# Antibody Fv substitutions against a Cyprinidae pyrin domain-containing protein

Target, a pyrin domain-containing protein from Cyprinidae: MASVKRLLYDTLDDLEEGKLKRFKSFLREDGPIPASVLGKADATDTVDQMLDCLGPESAVKITLDILKKMNQNQLAKCLEDKHTEVVLSFGSEKKHTEGNPVADIGLRLPLYS

Starting Fv, numbered sequentially along each chain: VH: QVQLVQSGAEVKKPGSSVKVSCKASGGDFRSRRHSWVRQAPGQGLEWMGGINLNRRSINYAQKFQGRVTITADESTSTAYMELSSLRSEDTAVYYCARTESGVSGFAFWGQGTLVTVSS VL: DIVMTQSPDSLAVSLGERATINCKSSQSLLRKYSGENFLAWYQQKPGQPPKLLIYWADDRASGVPDRFSGSGSGTDFTLTISSLQAEDVAVYYCQQAYDKRWTFGQGTKVEIK

The two are predicted to dock like this:
């Protein structure tokens, strides 16, 4: 099944070109991501920046919030439904991930502001 | 359930053009990317270009830039590839291929269209 | 463009034995913040279109037998067929989906020894 990170790639790839620019505009205003980083970022780069700055769950939340602000309600619903499926799949199979602690994802890659 | 059905084989003379169609049924036509991949006899796969309707973006392989035109008609769920100034080395099977949500590659392929370029 | 190089060009393997195909890219296919490698593997039998085997470098496509596995990251990737079957005689291709201009490896022909 697709991971949360892969859902974000699909979601932003489904935005039309003009709407991606608007999405990035909201990201500059409401998010911790510097405008200089978002400059000419394409959809894939924009996802990477959200993951770097926010982590996967916060990236989904801010994406949903922005899509709703943009009246992209069908895309927001689709992302929300697919995200719920991913969460429930992990919940039903591995709700106690003993051998998978909050992985030190960065070992060497902490979140940057 | 997604099927890609291509137009039939063509025989063309050098210097002419060919336009191959690829009709999609089942699934979302505005999905990520519709691409064209060709294969000359006994040779490997060669990506020619692709179109993403949601992005309004078209990308071509450098080798085909200026000779290939890729279009799509959402109302008929059909993608097209036109190759101009044909040469004998353009003799190949031309495939349409399509991405799918959650997959980093071409999940769906058409049956192929043989284009033969001969004098 | 990203150059994809496969090795070997052809491979003869006895039935039931392991087949190993290598793919090297001229630059990294890893998106560091997601941890995803934008690489796919395809199988092509004579007279047929290619069939997707592996995506995201190591995920099997629907209906693909578990004897097929992908591994590797960055610039070095491997397709492994753990126990070669007669129906696995085909040409195998790797392909990058990292940038806008996708490219294939030259192919590796697998035969029964």
């Amino acid at each position: 099944m697709a991971s949360v990170k892969r859902l974000l790639y699909d979601t932003l790839d489904d935005l039309e070109e003009g709407k991606l620019k608007r999405f990035k505009s909201f990201l500059r205003e409401d998010g911790p991501i510097p405008a200089s980083v978002l400059g000419k970022a394409d959809a894939t780069d924009t996802v990477d920046q959200m993951l770097d700055c926010l982590g996967p769950e916060s990236a989904v939340k801010i994406t949903l919030d922005i899509l709703k602000k943009m009246n992209q309600n069908q895309l927001a619903k689709c992302l929300e439904d697919k995200h719920t499926e991913v969460v429930l799949s992990f919940g039903s199979e591995k709700k106690h991930t003993e051998g998978n602690p909050v992985a030190d994802i960065g070992l060497r890659l902490p979140l940057y502001s | 359930q997604v099927q890609l059905v291509q137009s039939g084989a063509e025989v063309k003379k050098p210097g002419s053009s060919v336009k191959v169609s690829c009709k999609a049924s089942g699934g979302d036509f505005r999905s990520r990317r519709h691409s064209w991949v060709r294969q000359a006899p006994g040779q490997g796969l060669e990506w020619m270009g692709g179109i993403n309707l949601n992005r309004r973006s078209i990308n071509y392989a450098q080798k085909f830039q200026g000779r290939v035109t890729i279009t799509a008609d959402e109302s008929t769920s059909t993608a097209y590839m036109e190759l101009s100034s044909l040469r004998s080395e353009d003799t190949a099977v031309y495939y349409c291929a399509r991405t799918e949500s959650g997959v980093s590659g071409f999940a769906f392929w058409g049956q192929g269209t043989l284009v033969t370029v001969s004098s | 463009d990203i150059v994809m190089t496969q090795s070997p060009d052809s491979l003869a393997v006895s039935l039931g034995e392991r087949a190993t195909i290598n793919c090297k890219s001229s630059q990294s296919l890893l998106r560091k913040y997601s941890g995803e490698n934008f690489l796919a593997w395809y199988q092509q039998k004579p007279g047929q279109p290619p069939k997707l085997l592996i995506y995201w470098a190591d995920d099997r496509a629907s209906g693909v037998p578990d004897r097929f596995s992908g591994s590797g990251s960055g610039t070095d990737f491997t397709l492994t067929i753990s126990s070669l079957q007669a129906e696995d005689v085909a040409v195998y291709y790797c392909q990058q989906a990292y940038d806008k201009r996708w490219t294939f490896g030259q192919g590796t022909k697998v035969e029964i020894k």

All structures and binding effects described here were computed, and none was measured.

## CDR-L1 and the heavy-chain contacts around target D13 to E17

Step 1, heavy-chain R30Y with light-chain S34T, was predicted to weaken binding greatly. In the starting design, heavy-chain R30 formed a salt bridge with target E16. Light-chain S34 lay against target K5 and Y9, hydrogen-bonding to K5 through its backbone and also to Y9. The variant could not be placed reliably, so its contacts are unknown. Tyrosine gave up the charge needed for the bridge, and the extra methyl of threonine may have crowded a close fit. The starting sequence remained the working design.

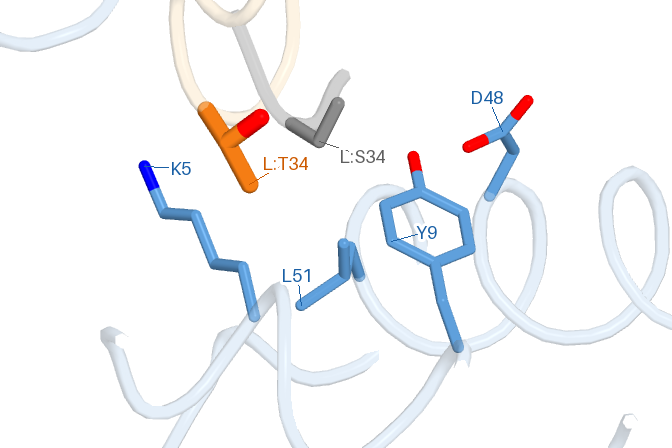
Light-chain S34T overlaid on the earlier pose near target K5, Y9, D48 and L51, with the old side chain gray, the new one orange and target residues blue. Here and below, any dashes link polar atoms that lie close in one sampled model; the discussion ignores those that don't recur across predictions.

Step 2 combined heavy-chain R32H with light-chain S34A and gave a far poorer predicted binder, which was discarded. Heavy-chain R32 had made no consistent target contact, whereas alanine at light-chain 34 removed the hydroxyl available to target Y9. That loss was a plausible cause, although no dependable pose emerged and the histidine could have contributed.

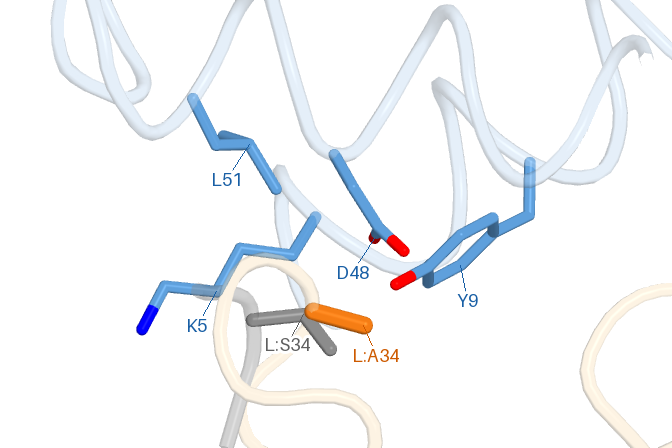
Light-chain S34A overlaid on the earlier pose beside target K5, Y9, D48 and L51.

With heavy-chain N54A and light-chain Y33F in step 3, predicted affinity was much lower, and neither was kept. Heavy-chain N54 had only grazed target D14 to E17, while light-chain Y33 rested against target D48 and D52. The new binding mode was uncertain. Phenylalanine retained the ring but lacked the hydroxyl, perhaps making a less suitable neighbor for carboxylates, though the old contacts did not clearly explain so large a loss.

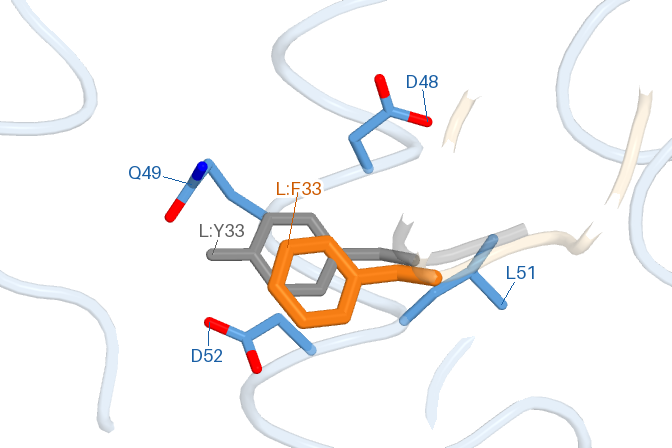
Light-chain Y33F with target D48, Q49, L51 and D52.

Step 4 introduced heavy-chain N54Y and light-chain S34A/F38K, which were predicted to impair binding severely and were dropped. No convincing complex was obtained. Light-chain S34 and F38 had both touched target Y9, so losing a hydroxyl and exchanging an aromatic ring for a charge may have undermined the same patch. The bulk of tyrosine at heavy-chain 54 was another possible cause.

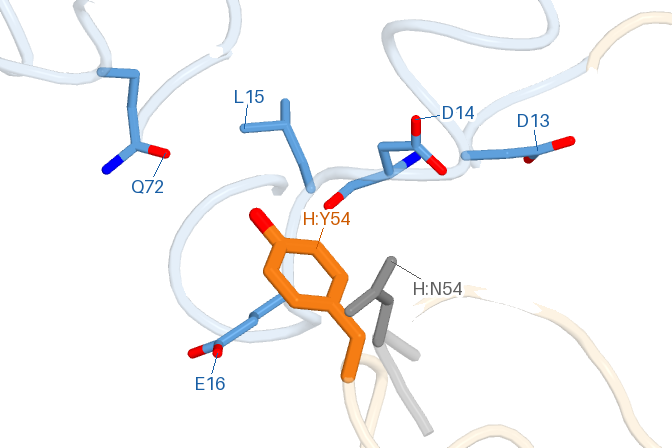
Heavy-chain N54Y overlaid on the earlier pose near target D13 to E16 and Q72.

In step 5, light-chain Y33D/F38M/D59T made a much poorer predicted binder, leaving the working design unchanged. The pose was unresolved, but each substitution had a conceivable cost. Aspartate at 33 would put negative charge beside target D48 and D52, methionine at 38 removed the ring next to target Y9, and threonine at 59 could not maintain the salt bridge with target R6.

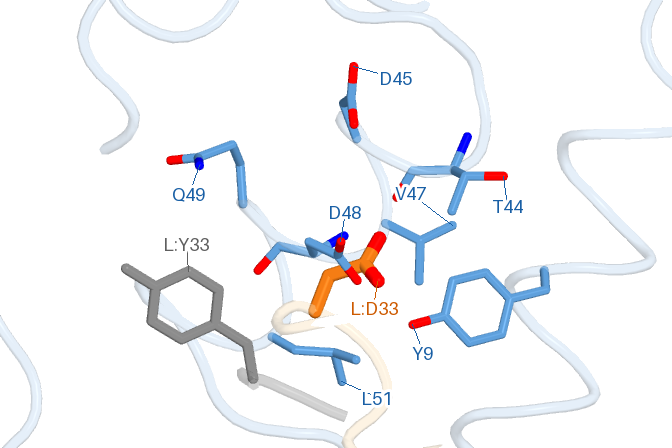
Light-chain Y33D overlaid on the earlier pose, with target residues including Y9, D45, D48 and L51.

Heavy-chain R55Y and light-chain R31Y, paired in step 6, were predicted to weaken binding sharply and were not retained. Heavy-chain R55 had formed a salt bridge with target D13 and hydrogen bonds to the backbone of L12 and L15. Light-chain R31 had contacted target T44 and bridged to D45 and D48. The variant had no trustworthy placement. Arginine offers both positive charge and several hydrogen-bond donors, a combination that probably suited these acidic patches better than tyrosine.

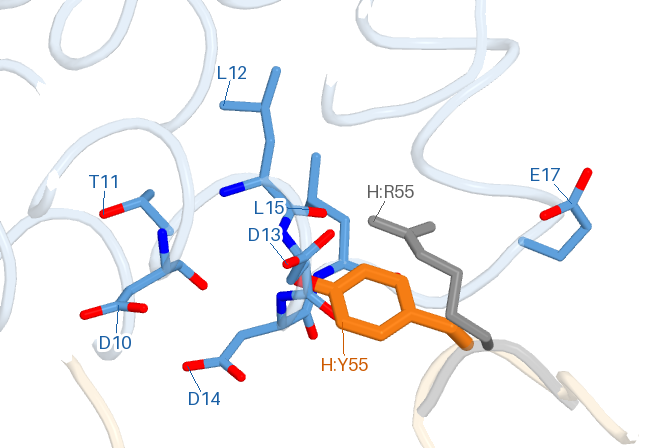
Heavy-chain R55Y overlaid on the earlier pose beside target D10 to L15 and E17.

## CDR-H2 and the light-chain contacts with target R6, Y9 and D48

Step 7, heavy-chain N54K with light-chain A57V/A97Y, was predicted to strengthen binding and became the working design. Where asparagine had made only glancing contact, heavy-chain K54 lay along target D14 and E16, hydrogen-bonded to the D14 backbone, and shared a main-chain hydrogen bond with E17.

Nearby, heavy-chain R55 gained a salt bridge with target E17 and lost its packing against D13. Heavy-chain S101 moved its hydrogen bond from target D10 to D14, and heavy-chain G102 lost its bond to D10. Neither light-chain position touched the target consistently before or after. A long cationic side chain beside acidic residues was therefore the most evident explanation, but the lysine was not tested alone.

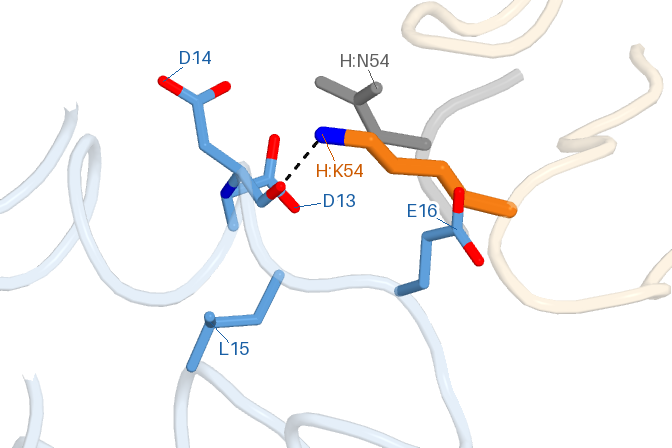
Heavy-chain N54K with target D13, D14, L15 and E16.

Predicted affinity was far lower in step 8, which added heavy-chain R30F and light-chain R31I/Y33H, and all were discarded. The modelled complex was too uncertain to interpret. Nonpolar side chains could not preserve the salt bridges from heavy-chain R30 to target E16 or from light-chain R31 to target D45 and D48. Histidine also reduced the ring surface available to target D48 and D52.

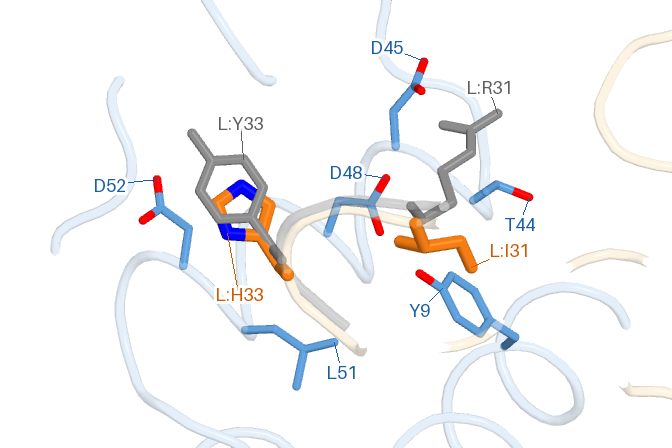
Light-chain R31I/Y33H overlaid on the earlier pose near target Y9, T44, D45, D48, L51 and D52.

Step 9 paired heavy-chain K54G with light-chain E36L, was predicted to impair binding greatly, and was not carried forward. Glycine kept the main-chain hydrogen bond with target E17 but lost the lysine's contacts with D14 and E16. Leucine still touched target K5, R6 and Y9 and also reached A2, yet lacked the glutamate's hydrogen bond to S3 and salt bridge with R6.

Heavy-chain R55 gained contacts with target D13 while losing its bridge to E17, and light-chain W56 lost a backbone hydrogen bond with target R6. The result suggested that packing did not compensate for the missing polar interactions.

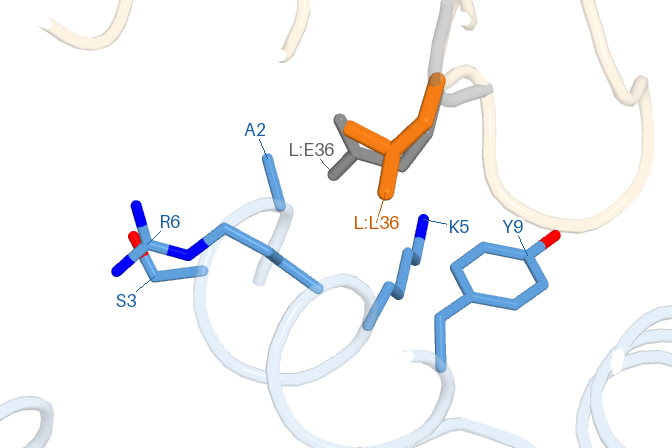
Light-chain E36L with target A2, S3, K5, R6 and Y9.

Heavy-chain R32F/K54F/R55G, in step 10, gave a far poorer predicted binder and was set aside. In the working design, heavy-chain R32 now formed a salt bridge with target D14, so all the replaced residues were cations facing the acidic stretch from D13 to E17. Removing them together probably cost much of the attraction to this region, though no credible pose was available to show it.

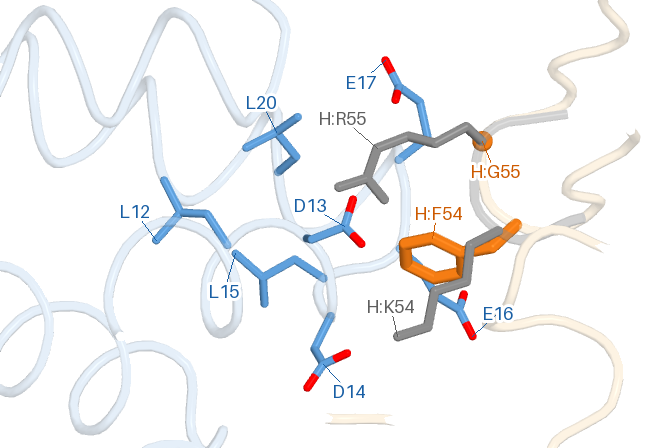
Heavy-chain K54F/R55G overlaid on the earlier pose beside target L12 to E17 and L20.

## CDR-H3 and the surrounding loops

Step 11 combined heavy-chain S101K with light-chain L30R, and predicted affinity was higher. Both entered the working design. The serine's hydrogen bond to target D14 gave way to a salt bridge and close side-chain contact from lysine, which plausibly suited the aspartate better. Light-chain 30 made no consistent target contact with either side chain, although a longer-range contribution from its new charge could not be excluded.

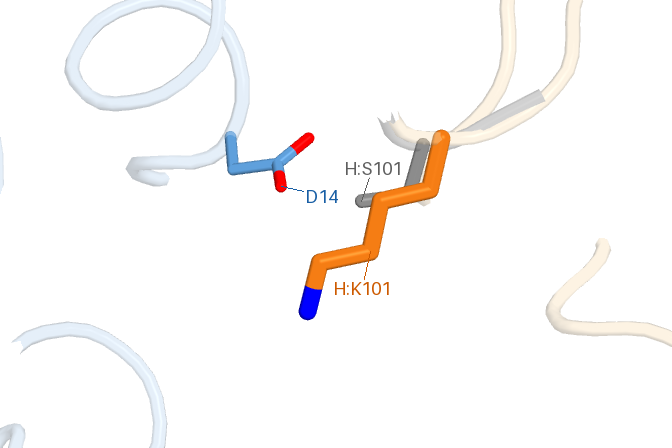
Heavy-chain S101K with target D14.

In step 12, heavy-chain N52F with light-chain K32P was predicted to weaken binding, and the pair was dropped. Neither original residue had a persistent target contact. The phenylalanine only brushed target D13, and the proline made no steady contact. Heavy-chain K54 gained contact with target L15 and heavy-chain R55 with D13, while heavy-chain K101 lost its packing against D14. These shifts did not clearly explain the outcome. Proline may have constrained CDR-L1 or removed a useful charge.

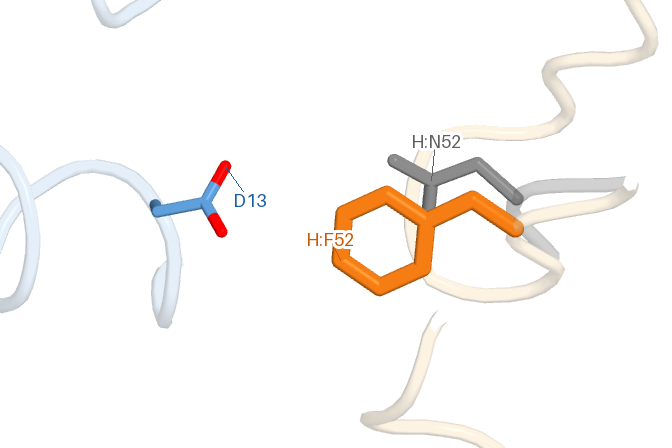
Heavy-chain N52F with target D13.

Step 13, heavy-chain K101R with light-chain R31H, produced a much poorer predicted binder and was not kept. Its position on the target could not be established. Arginine preserved the charge facing target D14, though with a bulkier tip. Histidine, shorter and mostly neutral, was unlikely to sustain the light-chain bridges to target D45 and D48. It was the likelier cause, so the step said little about arginine at heavy-chain 101.

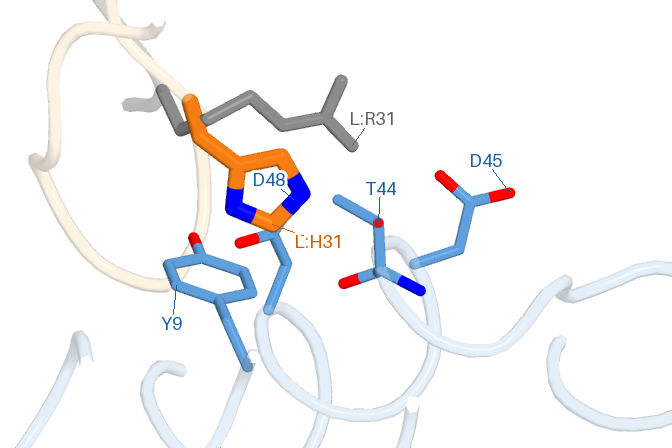
Light-chain R31H overlaid on the earlier pose near target Y9, T44, D45 and D48.

Heavy-chain H34S/E100L, in step 14, was predicted to improve binding and was adopted into the working design. Neither position contacted the target steadily before or after. However, heavy-chain V103 now rested against target Y9 and hydrogen-bonded through its backbone to D10, and heavy-chain R55 gained a hydrogen bond to the target D13 backbone. Heavy-chain K101 lost its packing against target D14 but kept the salt bridge, and light-chain F38 lost contact with target T44. The benefit was presumably indirect, arising from a reshaped CDR-H3 or from less negative charge near an acidic surface.

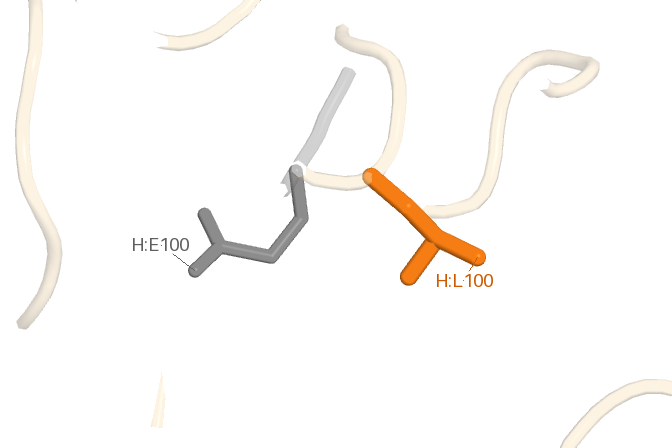
Heavy-chain E100L, with no target residue close enough to be drawn.

Step 15 introduced heavy-chain R55A and light-chain R31D, which were predicted to weaken binding greatly and were discarded. No reliable pose was found. Alanine could not supply the arginine's salt bridge to target E17 or its hydrogen bonds to the backbone of L12, D13 and L15. Aspartate reversed the charge facing target D45 and D48, probably turning attraction into repulsion.

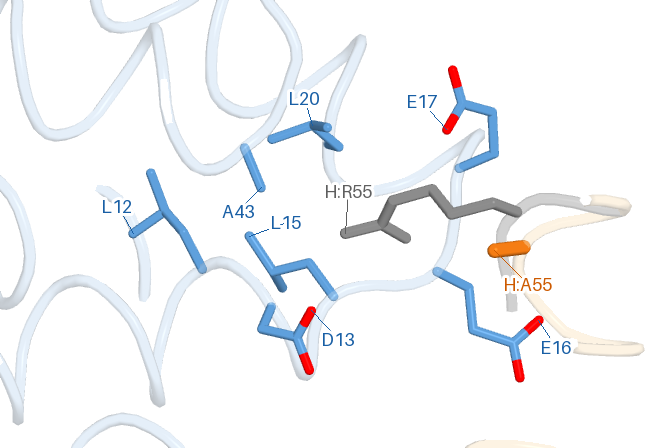
Heavy-chain R55A overlaid on the earlier pose, with target residues including L12, D13, L15, E16 and E17.

## The interface as a whole

The best design came from step 14 and carried heavy-chain H34S/N54K/E100L/S101K and light-chain L30R/A57V/A97Y. It was a far better predicted binder than the starting Fv, and its interface was modelled with confidence.

Final Fv: VH: QVQLVQSGAEVKKPGSSVKVSCKASGGDFRSRRSSWVRQAPGQGLEWMGGINLKRRSINYAQKFQGRVTITADESTSTAYMELSSLRSEDTAVYYCARTLKGVSGFAFWGQGTLVTVSS VL: DIVMTQSPDSLAVSLGERATINCKSSQSLRRKYSGENFLAWYQQKPGQPPKLLIYWVDDRASGVPDRFSGSGSGTDFTLTISSLQAEDVAVYYCQQYYDKRWTFGQGTKVEIK

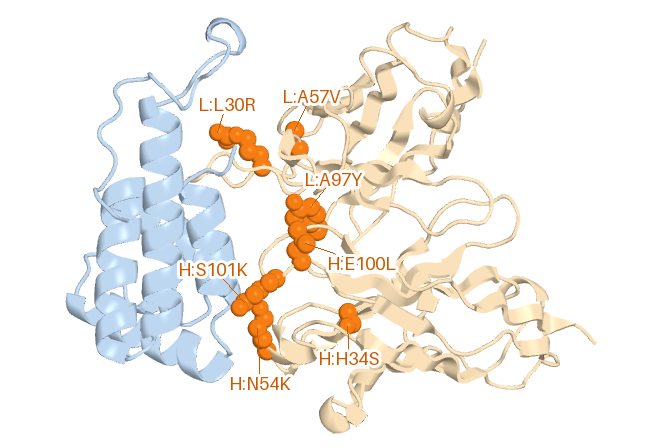
The whole final complex, with the target pale blue, the binder pale orange and side chains that differ from the start shown as orange spheres.

The predictions favored long cationic side chains against the target's acidic patches. Heavy-chain R30 paired with target E16, K54 with D13, R55 with E17 and nearby backbone, and K101 with D14. Light-chain R31 bridged target D45 and D48, with light-chain Y33 lying against D48 and D52.

Around target R6, the favored charge was negative, supplied by light-chain E36, D58 and D59. Target Y9 was met by the aromatic rings of light-chain F38 and W56, the small hydroxyl-bearing light-chain S34 and the nonpolar heavy-chain V103.

Because substitutions always came in groups, these preferences are inferences about individual positions. The predictions argued against removing the cations at heavy-chain 30, 54 and 55 or light-chain 31, placing acids opposite target D45, D48 or D52, and neutralizing the partners of target R6. Even conservative changes at light-chain Y33 and S34 appeared only in much poorer predicted binders. The gains came from keeping these residues while adding positive charge, or removing negative charge, in the loops near target D13 to E17.